# A nanobody against an MPN domain-containing protein

The starting design is a nanobody (VHH) that cannot be placed with confidence on its target, an MPN domain-containing protein from Novosphingobium. All structures and binding effects here are computed, and none has been measured.

Starting design: QVQLVESGGALVQPGGSLRLSCAASGFNSETLYERWYRQAPGKEREWVAGISADGSFISYEDSVEGRFTISRDDARNTVYLQMNSLKPEDTAVYYCTKLVRSPDTGEDYEYWGQGTQVTVSS

Target, possibly one domain of the protein: MVLFLTGEGLFLAEDTHVGTRQSTCELPLRRTVRRAFDLDARRLVLAHNHPSGDPTPSADDIQSTRTFRQVMAALEFNLDDHFVVARGGIFSMSDNGLI

Modelled complex:
């Protein structure tokens, strides 16, 4: 899931991915950049789920998020947070110092 | 030389208790969080419990919540899994993991132990 916001934090749009290919970071990145420009967004929030029930991110999740944040920052978008959602809880990467 | 070593696995009767330990040595990196996984014969490995480095985030798989407790002892660089009210379905090899951030590169690495066998049988 990608949430697109104004600089003031007002909702612009939400993009949701369905199916087994939702885990590829490069496909969401290109689409997300296009959408962010089309919407004139300034801030983004990411979320994804872990079917395992484990709400903590993998090393790959963290690295992909840091790469995404770097690309967004270079294009003058802010990634506010990335949440991992699972039956075991909801994990904020920003609150836990991972981004 | 970094190392994670699980211990405490044993054969116990249903309703019994065990405490697993995961001792870490040789790490000079920042711990981000630690987890326990388990794998029964012929099944996929499943997540059991997790704890953040400062203990502020703790989570459990539904079937073990209320029976298992994860905790940390920072002085001994050890993570524990206290398992109470054990059931035959808890029979598995239990693995601990540690996610760390390298102070030199800023990259994150996940390390796994070798596993310890827990068998619950009457």

Numbering runs sequentially along each chain rather than by an antibody scheme. Each mutant is built on and compared with the template, the best design so far.

## 1. p.Tyr33Ile

Q: What happens when isoleucine replaces Tyr33 in CDR1?

A: Predicted affinity rises greatly, and this mutant becomes the template. The nanobody now takes a definite position, with Ile33 resting on target Thr56 and Pro57. A compact hydrophobic side chain probably suits this loop better than a phenol ring.

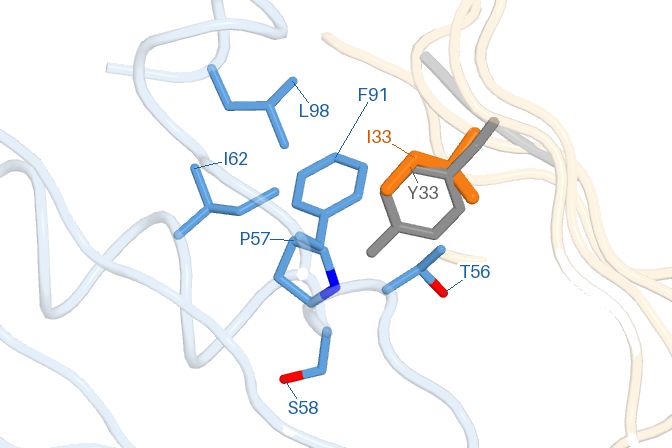
Replacement p.Tyr33Ile, with the old side chain gray, the new one orange, and target residues including Thr56, Pro57 and Phe91 blue. These views use one predicted model apiece and draw its polar contacts as dashes; the text follows the consensus of the predictions, so the two can differ.

## 2. p.Ile33Val and p.Phe57Leu

Q: What follows from shrinking both Ile33 in CDR1 and Phe57 in CDR2?

A: The modelled interaction gets much weaker, so the template stays. There, Ile33 meets target Thr56 and Pro57, while binder Phe57 covers target Pro55, Thr56, Ile90 and Phe91. The mutant has no reliable placement. Lost hydrophobic bulk is a plausible cause, but neither replacement can be blamed alone.

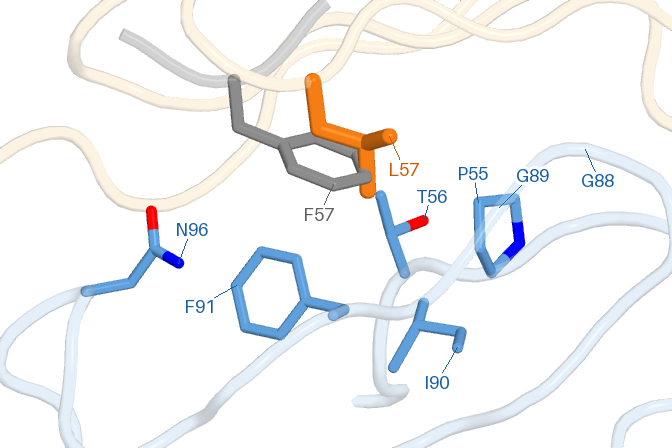
Replacement p.Phe57Leu beside target Pro55, Thr56, Ile90 and Phe91.

## 3. p.Arg101Phe

Q: How does phenylalanine compare with Arg101 in CDR3?

A: Predicted affinity is about the same, and arginine stays. Arg101 hydrogen-bonds to the backbone of target Leu98 but lies near the similarly charged target Arg66. Phenylalanine gives up that bond and lies against Arg66. Binder Asp108 gains a salt bridge to Arg66, while binder Gly106 and Glu110 lose hydrogen bonds, so the changes may cancel.

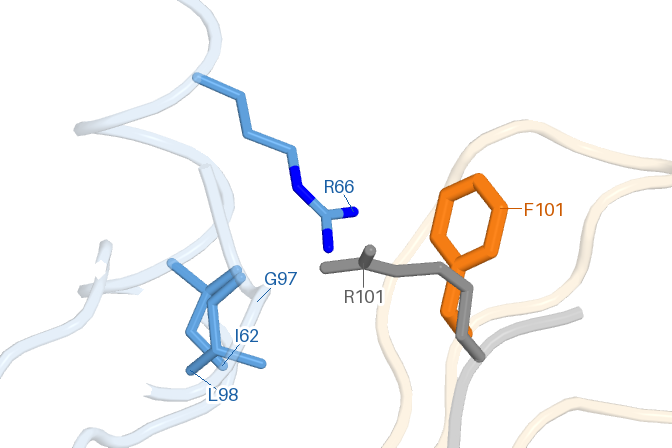
Replacement p.Arg101Phe near target Ile62, Arg66 and Leu98.

## 4. p.Gly106Ala

Q: What does adding a methyl group to Gly106 in CDR3 do?

A: The modelled interaction is essentially unchanged, and the template keeps glycine. Both residues hydrogen-bond to target Arg66 through their backbone, which probably explains the indifference.

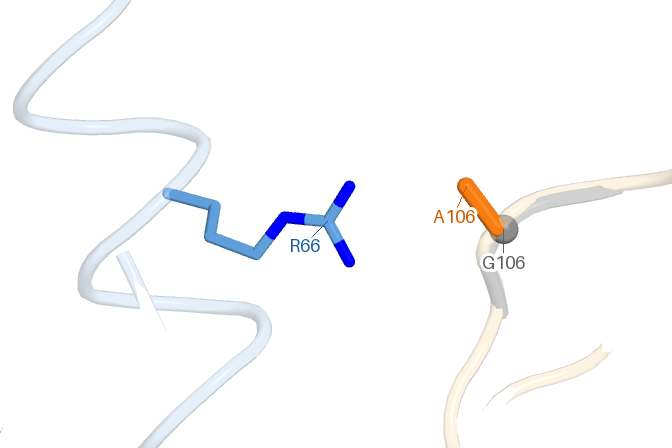
Replacement p.Gly106Ala next to target Arg66.

## 5. p.Leu32Trp and p.Glu110Tyr

Q: How do aromatic rings fare at position 32 in CDR1 and 110 in CDR3?

A: They are predicted to destabilize the complex severely, and neither is kept. Trp32 retains leucine's contact with target Leu98 and adds Gly97. Glu110 touches target Ala59 and bonds to its backbone, whereas Tyr110 touches target Ser58 and bonds to the Pro57 backbone. Binder Arg35 loses its own bond to that backbone. The rings may disturb the fit, though their separate effects are unknown.

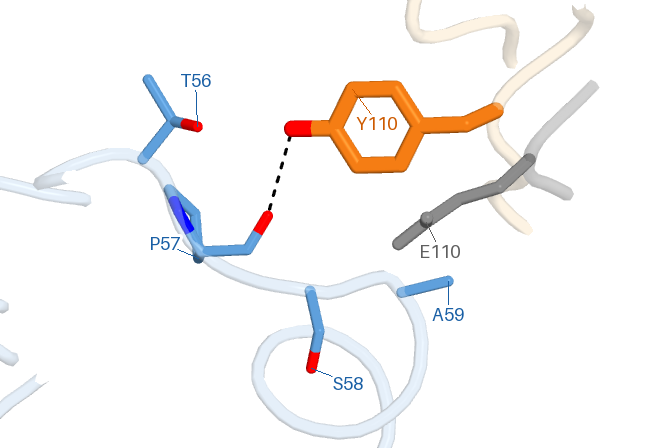
Replacement p.Glu110Tyr along target Thr56 to Ala59.

## 6. p.Pro103Tyr

Q: What results from exchanging Pro103 in CDR3 for tyrosine?

A: The mutant is predicted to bind more tightly and becomes the template. Neither residue touches the target consistently, so direct contacts do not explain this. Elsewhere, binder Leu99 reaches target Ile62, and binder Asp108 forms a salt bridge with target Arg66. Removing proline's backbone constraint may let the loop settle differently.

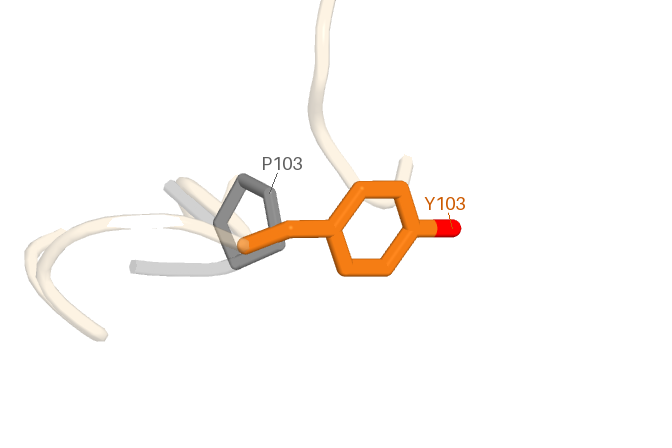
Replacement p.Pro103Tyr, with no target residue near enough to draw.

## 7. p.Asp108Met

Q: What if Asp108 in CDR3 becomes an uncharged methionine?

A: Predicted affinity falls, so aspartate stays. Methionine lies against target Ala59, Ile62 and Arg66 but cannot form aspartate's salt bridge to Arg66. Hydrogen bonds from binder Arg101 and Gly106 also disappear. Charge pairing seems to matter more than added hydrophobic contact on this helix.

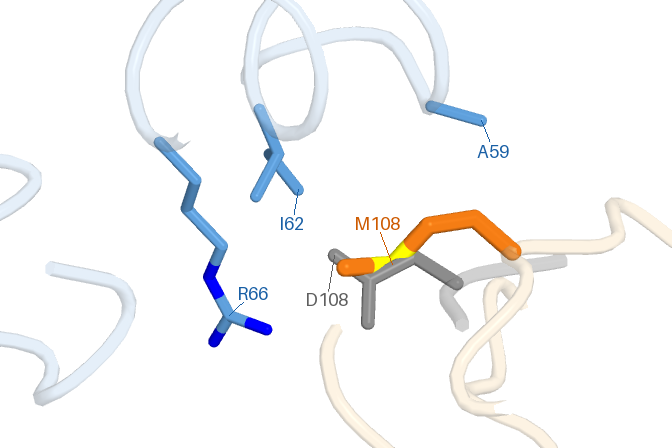
Replacement p.Asp108Met facing target Ala59, Ile62 and Arg66.

## 8. p.Ser59Leu and p.Gly106Glu

Q: What comes of combining leucine at 59 in CDR2 with glutamate at 106 in CDR3?

A: The pair is predicted to diminish binding sharply and is dropped. Binder Ser59 only grazes target Pro55 and Gly88, while leucine presses on Pro55 and Gly89. Glu106 keeps the backbone bond to target Arg66 and adds a salt bridge. However, binder Phe57 loses target Ile90. Crowding in CDR2 is possible, but the contacts do not readily explain so large a fall.

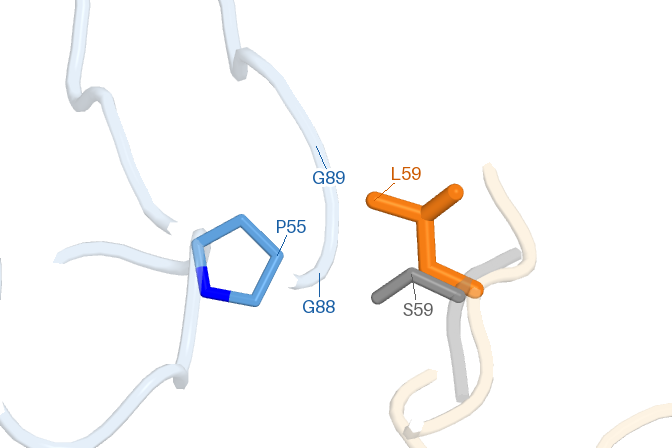
Replacement p.Ser59Leu beside target Pro55, Gly88 and Gly89.

## 9. p.Arg35Trp

Q: How does tryptophan perform in place of Arg35 in CDR1?

A: Predicted affinity falls steeply, and the template is retained. Arg35 forms a salt bridge with target Asp54 and hydrogen-bonds to Thr56 and the Pro57 backbone. With tryptophan, the nanobody's position becomes uncertain, probably because a rigid, neutral ring cannot reproduce that polar network.

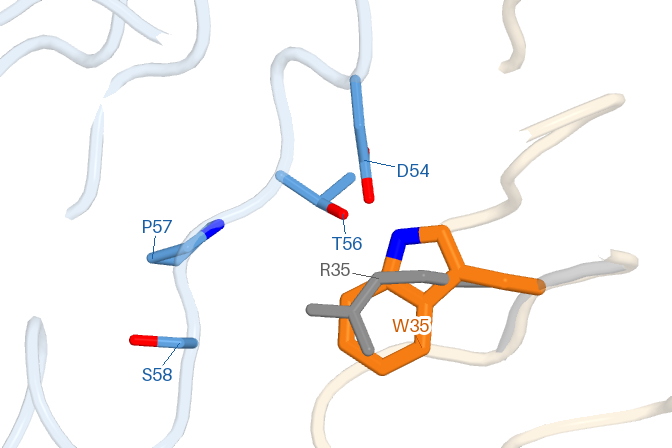
Replacement p.Arg35Trp laid onto the template's pose, near target Asp54, Thr56 and Pro57.

## 10. p.Arg35Asn

Q: What about a small polar asparagine at the same position?

A: This mutant is also predicted to bind far more weakly, so Arg35 stays. Again no dependable pose emerges. Polarity alone appears insufficient: the target loop around Asp54 probably needs arginine's reach and charge.

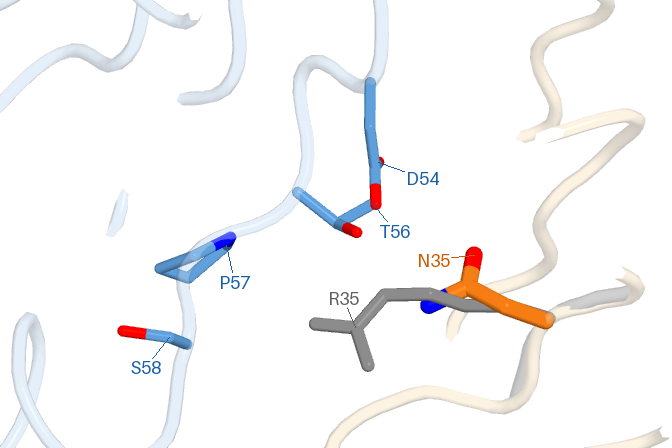
Replacement p.Arg35Asn overlaid on the template's pose, near target Asp54, Thr56 and Pro57.

## 11. p.Leu32Tyr and p.Ile33Tyr

Q: What do adjacent tyrosines at 32 and 33 in CDR1 do?

A: The modelled interaction gets far weaker, and neither is adopted. Tyr32 keeps the contact with target Leu98 and adds a hydrogen bond to Arg66. Tyr33 keeps target Thr56, Pro57 and Phe91 and adds a bond to the Pro57 backbone. Yet binder Arg35, Arg101 and Gly106 lose hydrogen bonds, suggesting that the rings displace existing partners. This fits mutant 1, although position 33 is not isolated here.

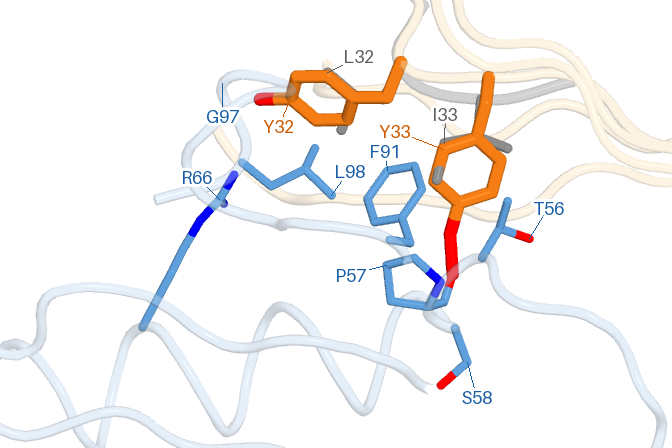
Replacements p.Leu32Tyr and p.Ile33Tyr among target Thr56, Pro57, Arg66, Phe91 and Leu98.

## 12. p.Glu107Arg

Q: What is the effect of reversing the charge at 107 in CDR3?

A: Predicted affinity holds roughly steady, and glutamate remains. Either side chain merely brushes target Gln63, so charge here seems to matter little.

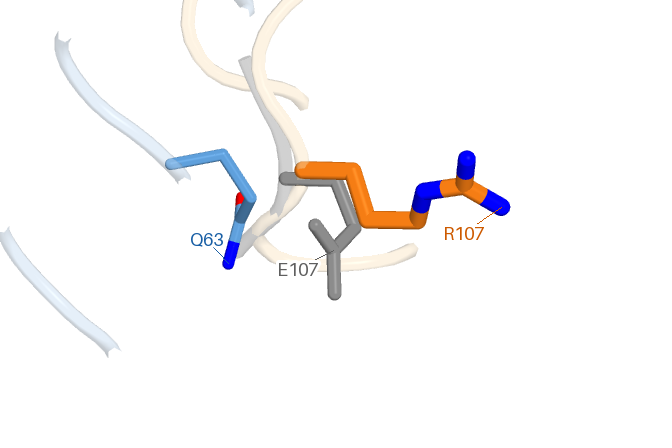
Replacement p.Glu107Arg near target Gln63.

## 13. p.Phe57Trp and p.Glu110Phe

Q: How does tryptophan at 57 in CDR2 fare alongside phenylalanine at 110 in CDR3?

A: Together they are predicted to destabilize the complex greatly, so the template stands. Trp57 retains target Pro55, Thr56 and Phe91 but loses Ile90. Phe110 touches target Ser58 instead of bonding to the Ala59 backbone, and binder Arg35 loses its bond to target Pro57. The shift at 110 resembles mutant 5, but either replacement could be responsible.

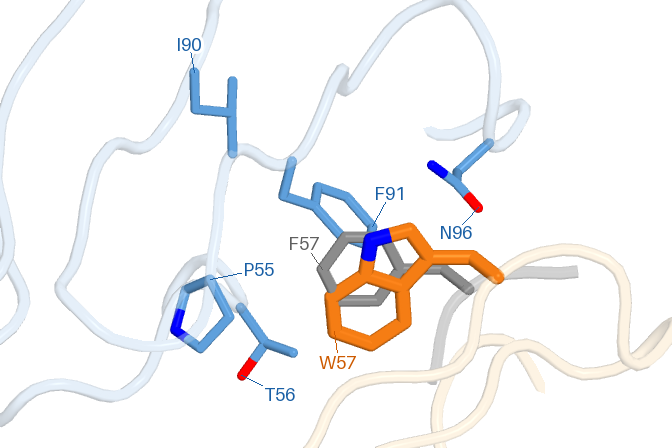
Replacement p.Phe57Trp beside target Pro55, Thr56, Ile90 and Phe91.

## 14. p.Ser59Asn

Q: What changes when Ser59 in CDR2 becomes asparagine?

A: The replacement is predicted to diminish binding and is not kept. Where serine makes only glancing contact, asparagine rests on target Gly88 and bonds to its backbone. As in mutant 8, binder Phe57 loses target Ile90, suggesting that a larger residue at 59 unsettles the nearby ring.

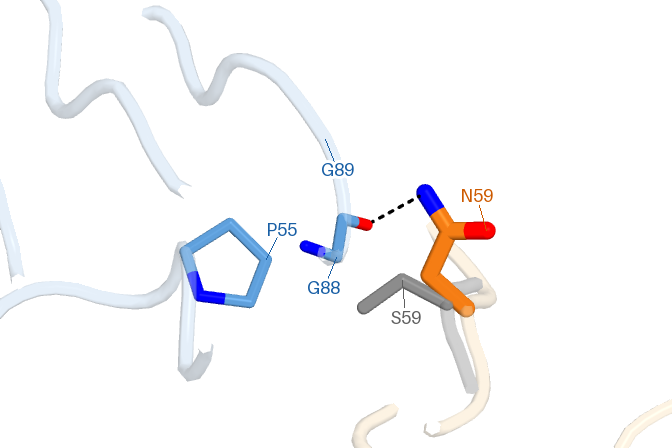
Replacement p.Ser59Asn next to target Pro55, Gly88 and Gly89.

## 15. p.Leu99Val and p.Glu110Asp

Q: What follows from shortening both Leu99 and Glu110 in CDR3?

A: The modelled interaction gets stronger, and both replacements enter the template. Val99 keeps target Ala59 but releases Ile62, which binder Asp108 now touches. Asp110 preserves glutamate's contact and backbone bond with target Ala59. Binder Tyr37 gains packing against target Asp54, and binder Ser59 bonds to the backbone of target Gly88. Shorter side chains may allow closer seating, though neither earns the credit alone.

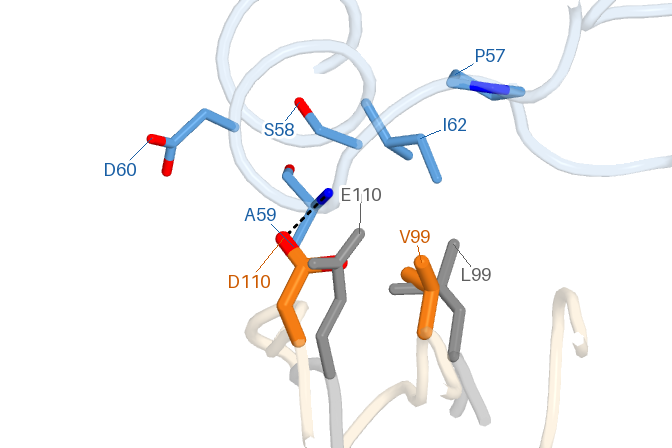
Replacements p.Leu99Val and p.Glu110Asp near target Ser58, Ala59 and Ile62.

## 16. p.Arg101Gly

Q: What happens with glycine in place of Arg101 in CDR3?

A: Predicted affinity falls, and arginine is retained. Despite their like charges, Arg101 lies against target Arg66, and it bonds to the backbone of target Leu98. Glycine makes no lasting contact, and binder Gly106 and Asp108 lose backbone bonds to target Arg66 and Gln63, respectively. Since phenylalanine is tolerated in mutant 3, bulk or loop stiffness probably matters more than charge.

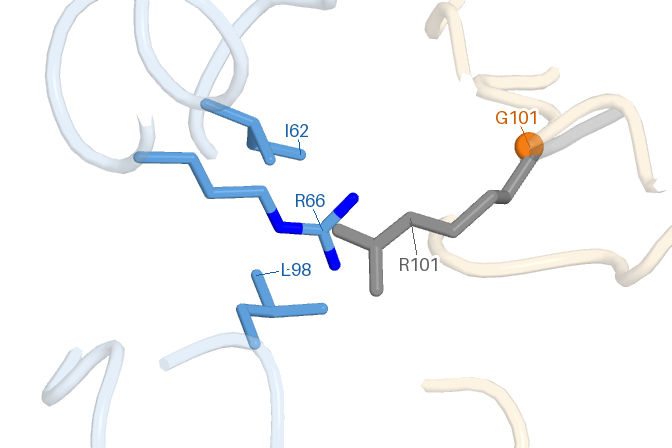
Replacement p.Arg101Gly near target Ile62, Arg66 and Leu98.

## What this target wants from a binder

The best design is mutant 15, which carries p.Tyr33Ile, p.Leu99Val, p.Pro103Tyr and p.Glu110Asp. It has a confidently modelled interface and is predicted to bind far more tightly than the start.

Final design: QVQLVESGGALVQPGGSLRLSCAASGFNSETLIERWYRQAPGKEREWVAGISADGSFISYEDSVEGRFTISRDDARNTVYLQMNSLKPEDTAVYYCTKVVRSYDTGEDYDYWGQGTQVTVSS

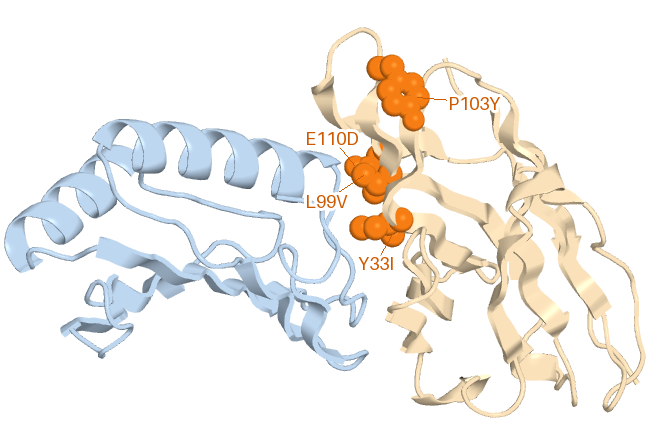
The final complex, with the target pale blue, the binder pale orange and side chains that differ from the start as orange spheres.

Along the target loop from Asp54 to Pro57, the predictions favor binder Arg35 for its salt bridge and hydrogen bonding, supported by framework Tyr37 and Trp47. They favor hydrophobic Ile33 and Phe57 where that loop meets the target strand bearing Ile90 and Phe91. Nearby, binder position 59 does best as a small serine, while binder Leu32 covers target Leu98.

At the target helix, the predictions favor an acidic binder Asp108 opposite Arg66, a substantial side chain at binder position 101, and the short pair Val99 and Asp110 against target Ala59. Binder Tyr103 seems to help indirectly, and position 107 tolerates either charge.

The predictions argue against replacing binder Arg35, enlarging Ser59, making Asp108 hydrophobic or stripping the side chain from 101. Mutants with rings at 32 or 110, or a resized 57, also fare poorly, though each carries a second replacement. Added contacts are a poor guide when they come at the expense of existing ones.